The target is pectate lyase from Streptosporangium.

Target sequence: MGQVPHAAVVLEGLDEQQGENFGKLYRSCGNCSKQYQRNVVISNVVATTPGKVIAGINTNYGDTARLSSIRIVDDSSRKVVICGKYKGVTSGEPSHIGSGADGVNCLYSSSDISYS

Starting nanobody, numbered sequentially along the chain: QVQLQESGGGLVAAGGSLRLSCAASGNIASSKLLGWYRQAPGKERELVASIDIGDVTNYADSVKGRFTISRDNAKNTVYLAMASLKPEDTAVYYCAADDGKRGVIPINRPEGYDYWGQGTQVTVSS

Modelled complex:
């Protein structure tokens, strides 16, 4: 068991979020003028910033996020959202509609997530 | 540093079958995502099938139920079994792999893959 770097994995997702989407590792663009289904695998990631979202996806476009081997550091109160679900738009602000594994859009189990 | 080489393409009648192979020069067990893409003339390269490190697969709707992706880590090889082939399956098929270094990999975009083979032609005649 080795030390983990301070820096969280830099998000290299399909689209970069606006500055108001603080602390998301991956955010499928919620208000891009062109929208389409975005499917992602997120694996072998250490998240060092409590209160962040690991993946945010737009379920109305059929987005999926499959997560495995995710370690969350310093989140004893379990405030980090593993997979946030949104209704995406082509302008304006997307709506948050839920979170958590669902077998359809947010694809993971408790064994994929560890806390330290 | 990983080189990918496809084989098994060719001409086949509609309704027929082919099995594509992709031999890798590097260890594909370190890749988080392996995939088959295809490109028909005048079209953009599209995902056909992907398989991740946990053997979870993803298929394009147009091939679901007819194509099967698999891998053999001991042989360092990825396969695409194609059945019930249709003329619209005619394309150059490409094997692709990520380099294992990124934590976030888009499955259905070419940007998610770092290594690509040269392609093998599949032609399905009516």
């Amino acid at each position: 068991m080795g030390q983990v770097p301070h820096a969280a994995v830099v998000l290299e997702g399909l689209d970069e979020q606006q500055g108001e989407n603080f602390g998301k590792l991956y955010r499928s663009c919620g208000n891009c003028s062109k929208q389409y289904q975005r499917n992602v695998v997120i694996s072998n990631v250490v998240a060092t910033t409590p209160g962040k979202v690991i993946a945010g996806i737009n379920t109305n476009y059929g987005d999926t996020a499959r997560l495995s081997s995710i370690r969350i550091v310093d989140d004893s109160s379990r405030k980090v959202v593993i997979c946030g679900k949104y209704k995406g738009v082509t302008s304006g602000e997307p709506s948050h509609i839920g979170s958590g594994a669902d077998g359809v859009n947010c694809l993971y189990s408790s064994s994929d997530i560890s806390y330290s | 540093q990983v080189q990918l080489q496809e084989s098994g393409g060719g001409l086949v009648a509609a309704g027929g079958s082919l099995r594509l192979s992709c031999a890798a020069s590097g260890n594909i067990a370190s890749s988080k995502l392996l995939g088959w893409y295809r490109q028909a003339p005048g079209k953009e390269r599209e995902l056909v099938a992907s398989i991740d490190i946990g053997d979870v697969t993803n298929y394009a709707d147009s091939v679901k139920g007819r194509f099967t992706i698999s891998r053999d880590n001991a042989k360092n090889t990825v396969y695409l079994a194609m059945a019930s082939l249709k003329p619209e399956d005619t394309a150059v098929y490409y094997c692709a792999a990520d380099d294992g270094k990124r934590g976030v990999i888009p499955i259905n975009r070419p940007e998610g893959y770092d290594y690509w083979g040269q392609g093998t032609q599949v032609t399905v005649s009516s």

Every structure and binding effect here is a computer prediction rather than a measurement.

Trial 1 makes V104I and I107H in CDR3, giving a much poorer predicted binder. In the parent sequence, V104 packs against target L25, Y26 and I42, while I107 pairs its backbone with target N39 and lies against N39, V40 and V41. The variant has no reliable pose, so neither substitution can be singled out.

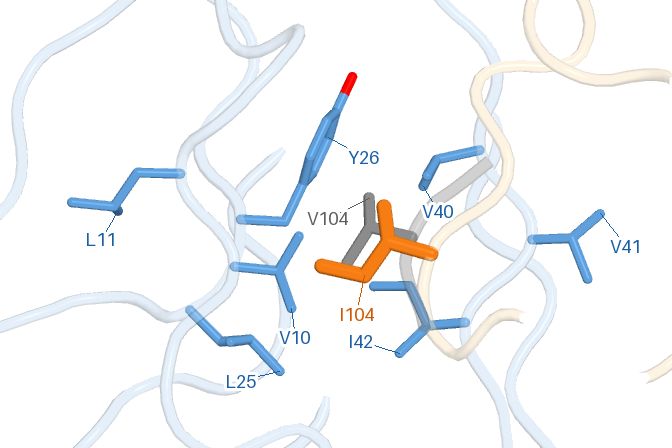
V104I near target L25, Y26 and I42, with the old side chain gray, the new one orange and target residues blue. The close-ups each come from a single predicted structure, whose polar contacts are dashed; the description keeps to bonds found in a majority of the models.

Trial 2 combines D52F, N58F, V104A and N108R, and is a far poorer predicted binder. No convincing complex forms. Phenylalanine cannot keep the salt bridge from binder D52 to target R66, and alanine offers less to the hydrophobic patch. Binder N108 had also hydrogen-bonded to the backbone of target Q37 and N39.

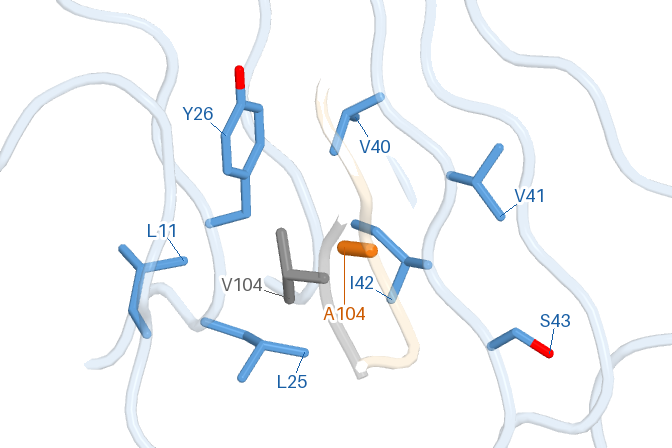
V104A on the parent pose, near target L25, Y26 and I42.

In trial 3, L33G, D52Q, I107M and R109L yield a much poorer predicted binder, with uncertain placement. Binder L33 and R109 only graze the target, so losing the charge that faces target R66 is a more obvious suspect.

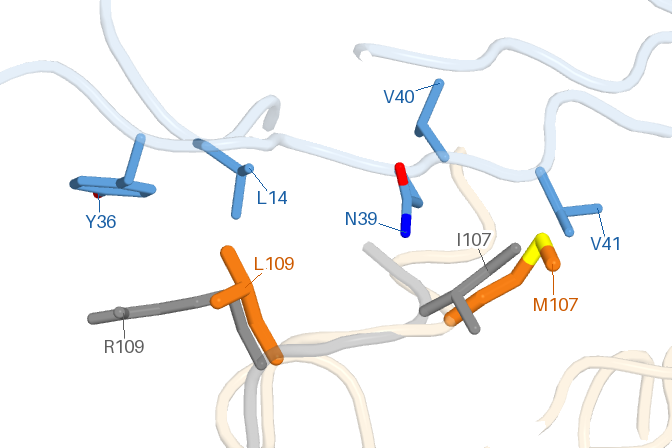
I107M and R109L on the parent pose, near target Y36, N39 and V41.

Trial 4 tries D52L, G103R and I107R. The result is a far poorer predicted binder without a dependable pose. Binder G103 and I107 both form backbone hydrogen bonds, to target S43 and N39 respectively, which arginine could in principle keep. Leucine, however, cannot form the salt bridge.

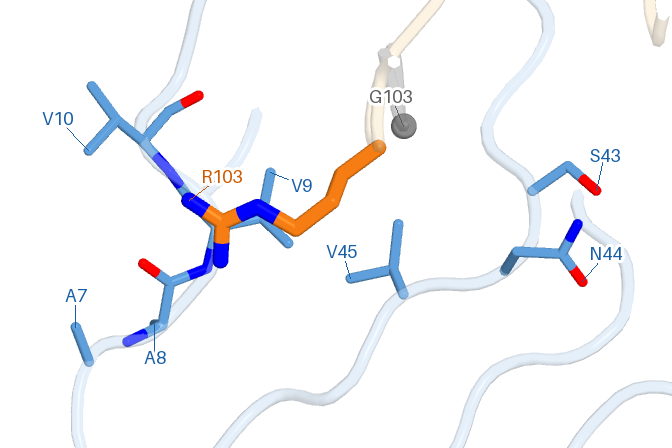
G103R on the parent pose, near target S43, N44 and V45.

With L33F, V56S, V104Q and R109S, trial 5 is a much poorer predicted binder, and its docking is unresolved. Two nonpolar contact residues turn polar: V56, which rests on target R66, and V104. Glutamine plausibly suits the patch at target L25, Y26 and I42 poorly.

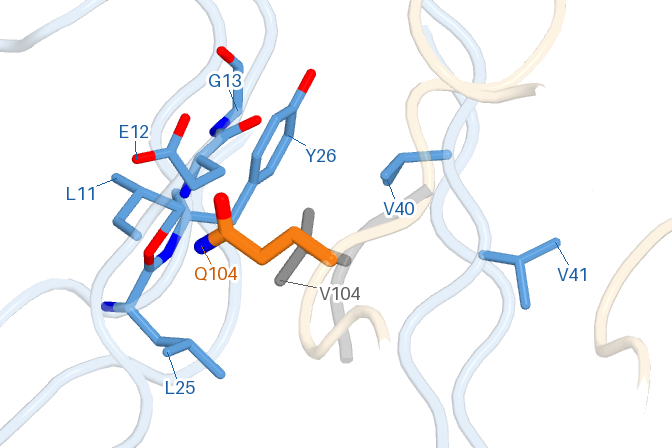
V104Q on the parent pose, near target L25 and Y26.

Trial 6 pairs L33N with P106G and produces a far poorer predicted binder. No pose is trustworthy. Binder P106 touches target L14 and sits between two residues whose backbones bond to the target strand, so a flexible glycine may loosen that segment.

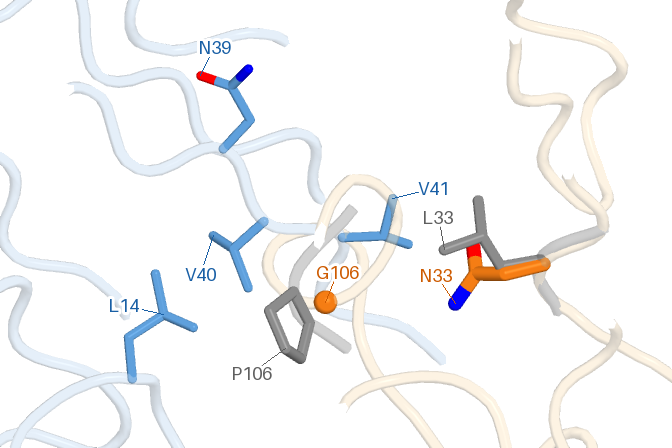
P106G and L33N on the parent pose, near target L14, V40 and V41.

Trial 7 adds three acids, K32D, V56E and G103D, making a much poorer predicted binder with no settled pose. In the parent sequence, K32 hydrogen-bonds to the backbone of target S43 and leans on N44. Aspartate is shorter and cannot donate that bond, though the other substitutions may matter too.

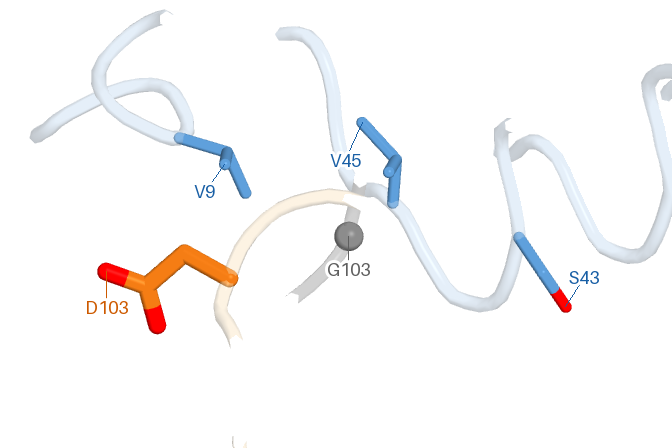
G103D on the parent pose, near target V9, S43 and V45.

R102A, G103Y, I105S and R109S make trial 8 a far poorer predicted binder. Binder Y103 keeps the backbone bond to target S43, packs against A7, A8 and V9, and bonds to the A8 backbone. Binder S105 still pairs with target V41. Both arginines' faint contacts vanish, and binder K32 leaves target N44 and changes its bond to S43. These modest losses do not readily explain so large a drop.

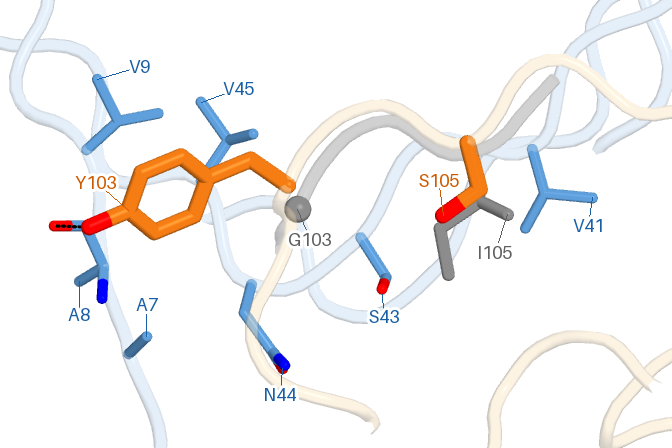
G103Y and I105S near target A8, V9, V41 and S43.

Trial 9, carrying D52W, I105L and R109G, is a much poorer predicted binder and cannot be placed reliably. Leucine could retain the backbone pairing with target V41, but tryptophan replaces the partner of target R66 with a bulky neutral ring.

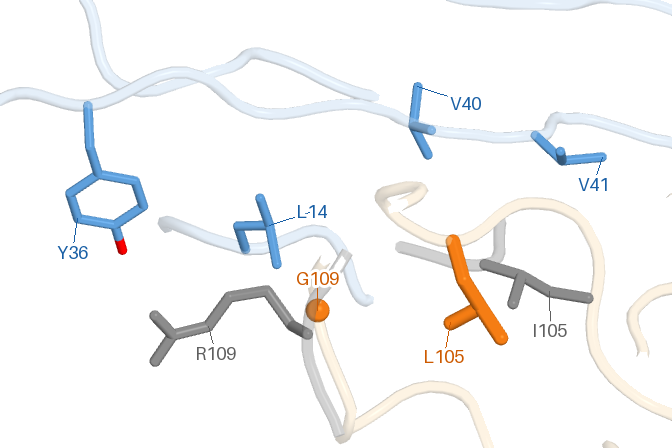
I105L and R109G on the parent pose, near target Y36 and V41.

Trial 10 tests V104I with I105T and is a poorer predicted binder. Binder T105 keeps the backbone bond to target V41, and K32 gains a bond to target S43. Binder I104 touches target Y26 and I42 but no longer L25, hinting that valine fits this patch more closely.

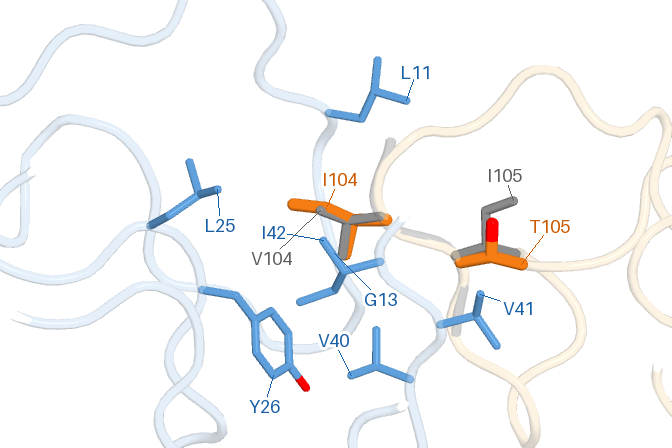
V104I and I105T near target L25, Y26, V41 and I42.

In trial 11, V56N and N108M give a far poorer predicted binder, lacking a credible pose. Methionine has no amide to bond with the target backbone at Q37 and N39, and asparagine changes the nonpolar contact with target R66. Either could contribute.

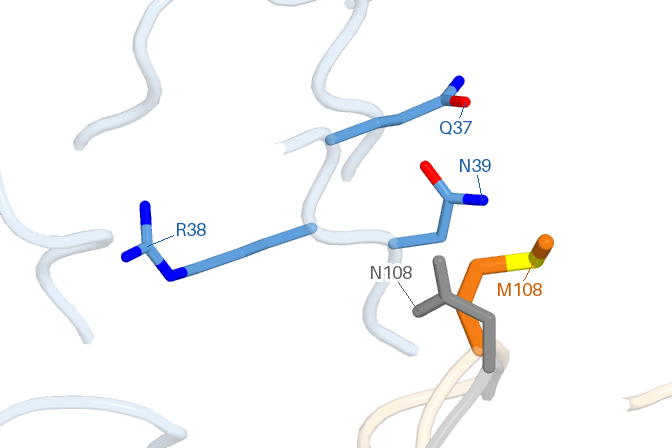
N108M on the parent pose, near target Q37, R38 and N39.

Trial 12 introduces N58F and G103R, and is a better predicted binder. Binder F58 packs against target N39, which asparagine only brushed. Binder R103 keeps the backbone bond to target S43, adds one to the N44 backbone and lies along N44 and V45. Binder V104 gains target V40, while K32 loses its bond to the S43 backbone. Both substitutions appeared in earlier poor variants, suggesting that their companions caused those losses. This becomes the parent sequence.

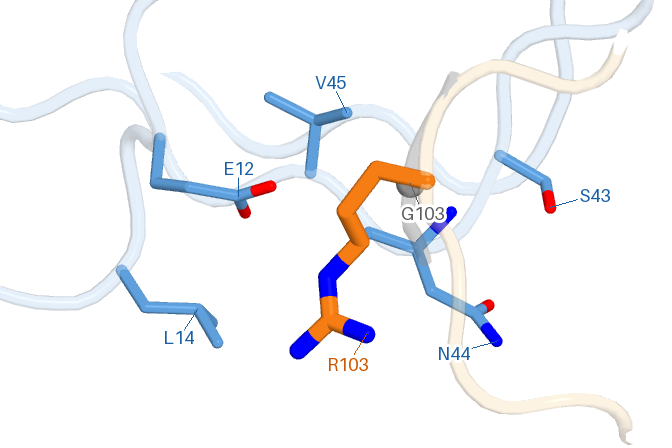
G103R near target S43, N44 and V45.

Trial 13 applies D52S, I105V and P106A, leaving a much poorer predicted binder with no reliable pose. Binder P106 only skims target N39 and V40 in the parent sequence, and valine could preserve the backbone bond at 105. Suspicion again falls on losing the acid opposite target R66.

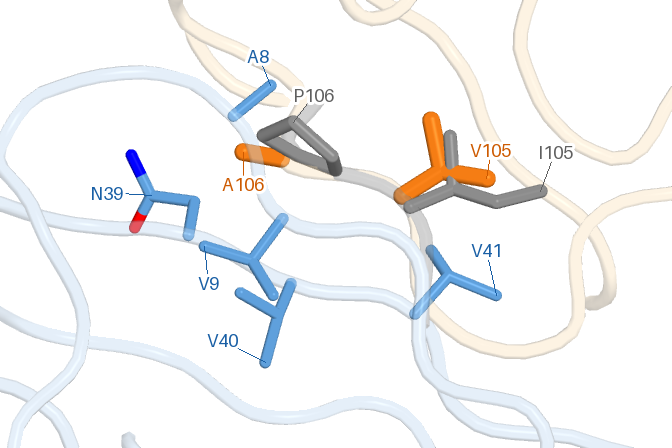
I105V and P106A near target N39, V40 and V41.

D52E, R103L and I107Q make trial 14 a better predicted binder. Binder E52 keeps the salt bridge to target R66 and also reaches V41. Binder L103 retains the backbone bond to target S43, trading the N44 and V45 contacts for V10. Binder Q107 gives up packing on target V40 and V41 but adds a second bond to N39, while binder F58 loses its packing there and N108 loses one bond. The credit cannot be divided, and all three substitutions enter the parent sequence.

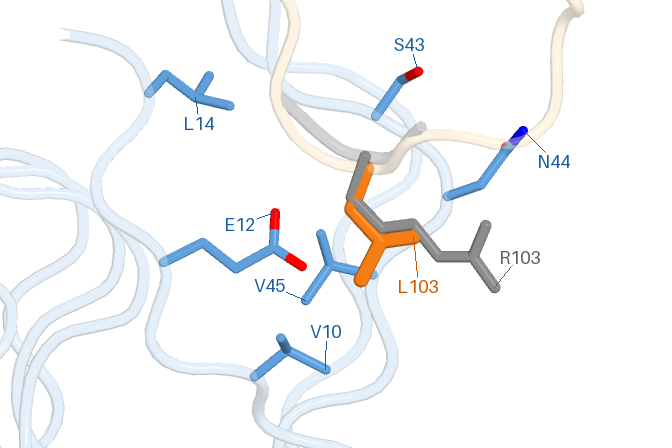
R103L near target V10, S43 and V45.

Trial 15 makes P106G, Q107I and R109D, and the variant is a poorer predicted binder. The pose shifts. Binder G106 loses target L14, D109 loses Y36, and I107 exchanges a hydrogen bond to N39 for packing on V41. Binder N108 also lets go of target N39, so weaker anchoring at this end of the strand may be responsible.

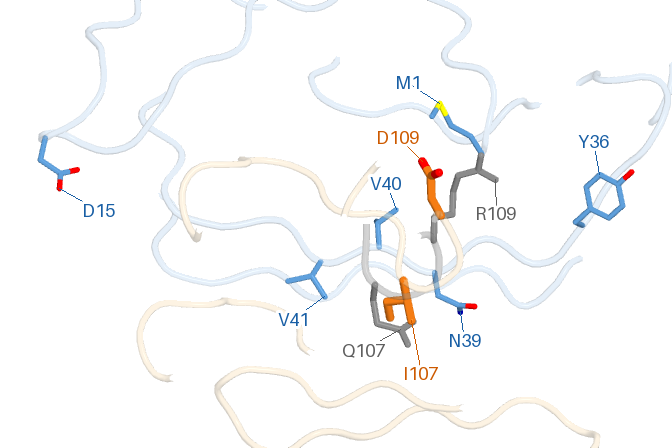
Q107I and R109D near target Y36, N39 and V41.

Trial 16, with L103R and N108D, is a far poorer predicted binder whose pose is undetermined. Arginine has already been accommodated at 103, which points toward D108: unlike asparagine, it cannot donate side-chain hydrogen bonds to the target backbone at Q37 and N39.

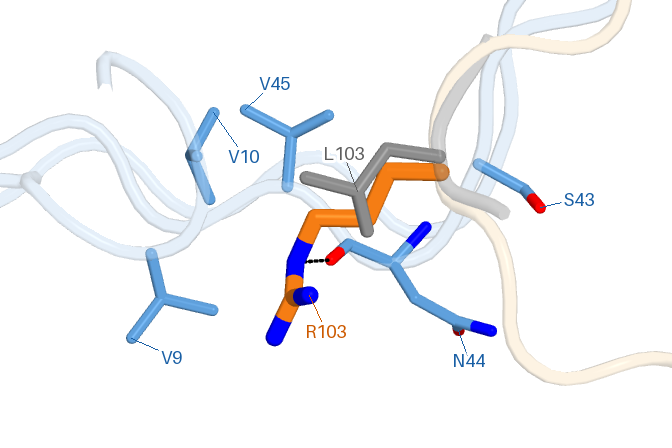
L103R near target V10, S43 and N44.

Trial 17 combines L103R, P106V, N108D and P110E, giving a better predicted binder. The pose shifts, and binder D108 now forms a salt bridge with target R38 while packing against and bonding to Y36. Binder V106 leaves target L14 for Y26, R38 and V40. Binder R103 trades target V10 for a bond to the N44 backbone, and E110 makes no lasting contact. Binder K32 and I53 gain target V41, while V56 loses R66, V104 loses V40, and Q107 loses its backbone pairing with N39. Only P106V and P110E separate this from trial 16, so one or both reverse the outcome, perhaps by letting the loop bring D108 to target R38. All four substitutions are kept.

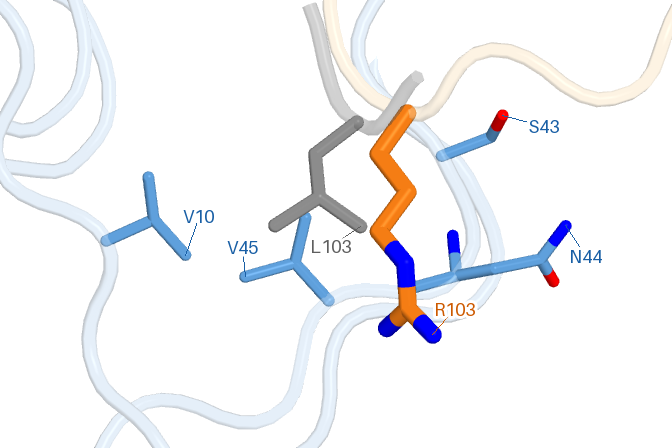
L103R near target V10, S43 and N44.

The trial 17 design is the best overall and a much better predicted binder than the start, with a confidently modelled interface. It carries D52E, N58F, G103R, P106V, I107Q, N108D and P110E.

Final sequence: QVQLQESGGGLVAAGGSLRLSCAASGNIASSKLLGWYRQAPGKERELVASIEIGDVTFYADSVKGRFTISRDNAKNTVYLAMASLKPEDTAVYYCAADDGKRRVIVQDREEGYDYWGQGTQVTVSS

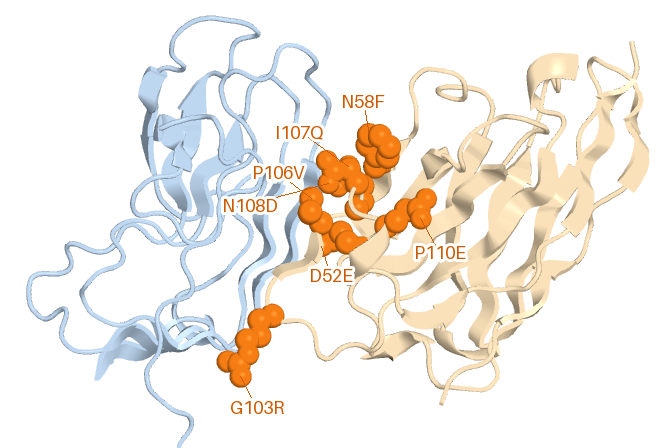
The final complex, with the target pale blue, the binder pale orange and side chains that differ from the start as orange spheres.

The predictions favor a CDR3 that runs along the target's N39 to S43 strand, with backbone bonds from binder 103 to target S43 and from binder 105 to target V41. Compact hydrophobic side chains suit the neighbouring surface: V104 against target L25, Y26 and I42, and V106 against Y26, R38 and V40. Binder 103 accepts arginine or leucine, and 105 does best as isoleucine among the variants tried.

They also favor acids opposite two target arginines, binder E52 at R66 and binder D108 at R38, though D108 succeeds only alongside V106 and E110. Binder Q107 supplies hydrogen bonds to the target backbone at Q37 and N39, supported by the backbone of binder T57, while binder F58 packs against target Y36 and Q37.

The changes to avoid are a neutral residue at binder 52, departures from valine at 104 and glycine at 106. Each appears only in poorer predicted binders, although always together with other substitutions.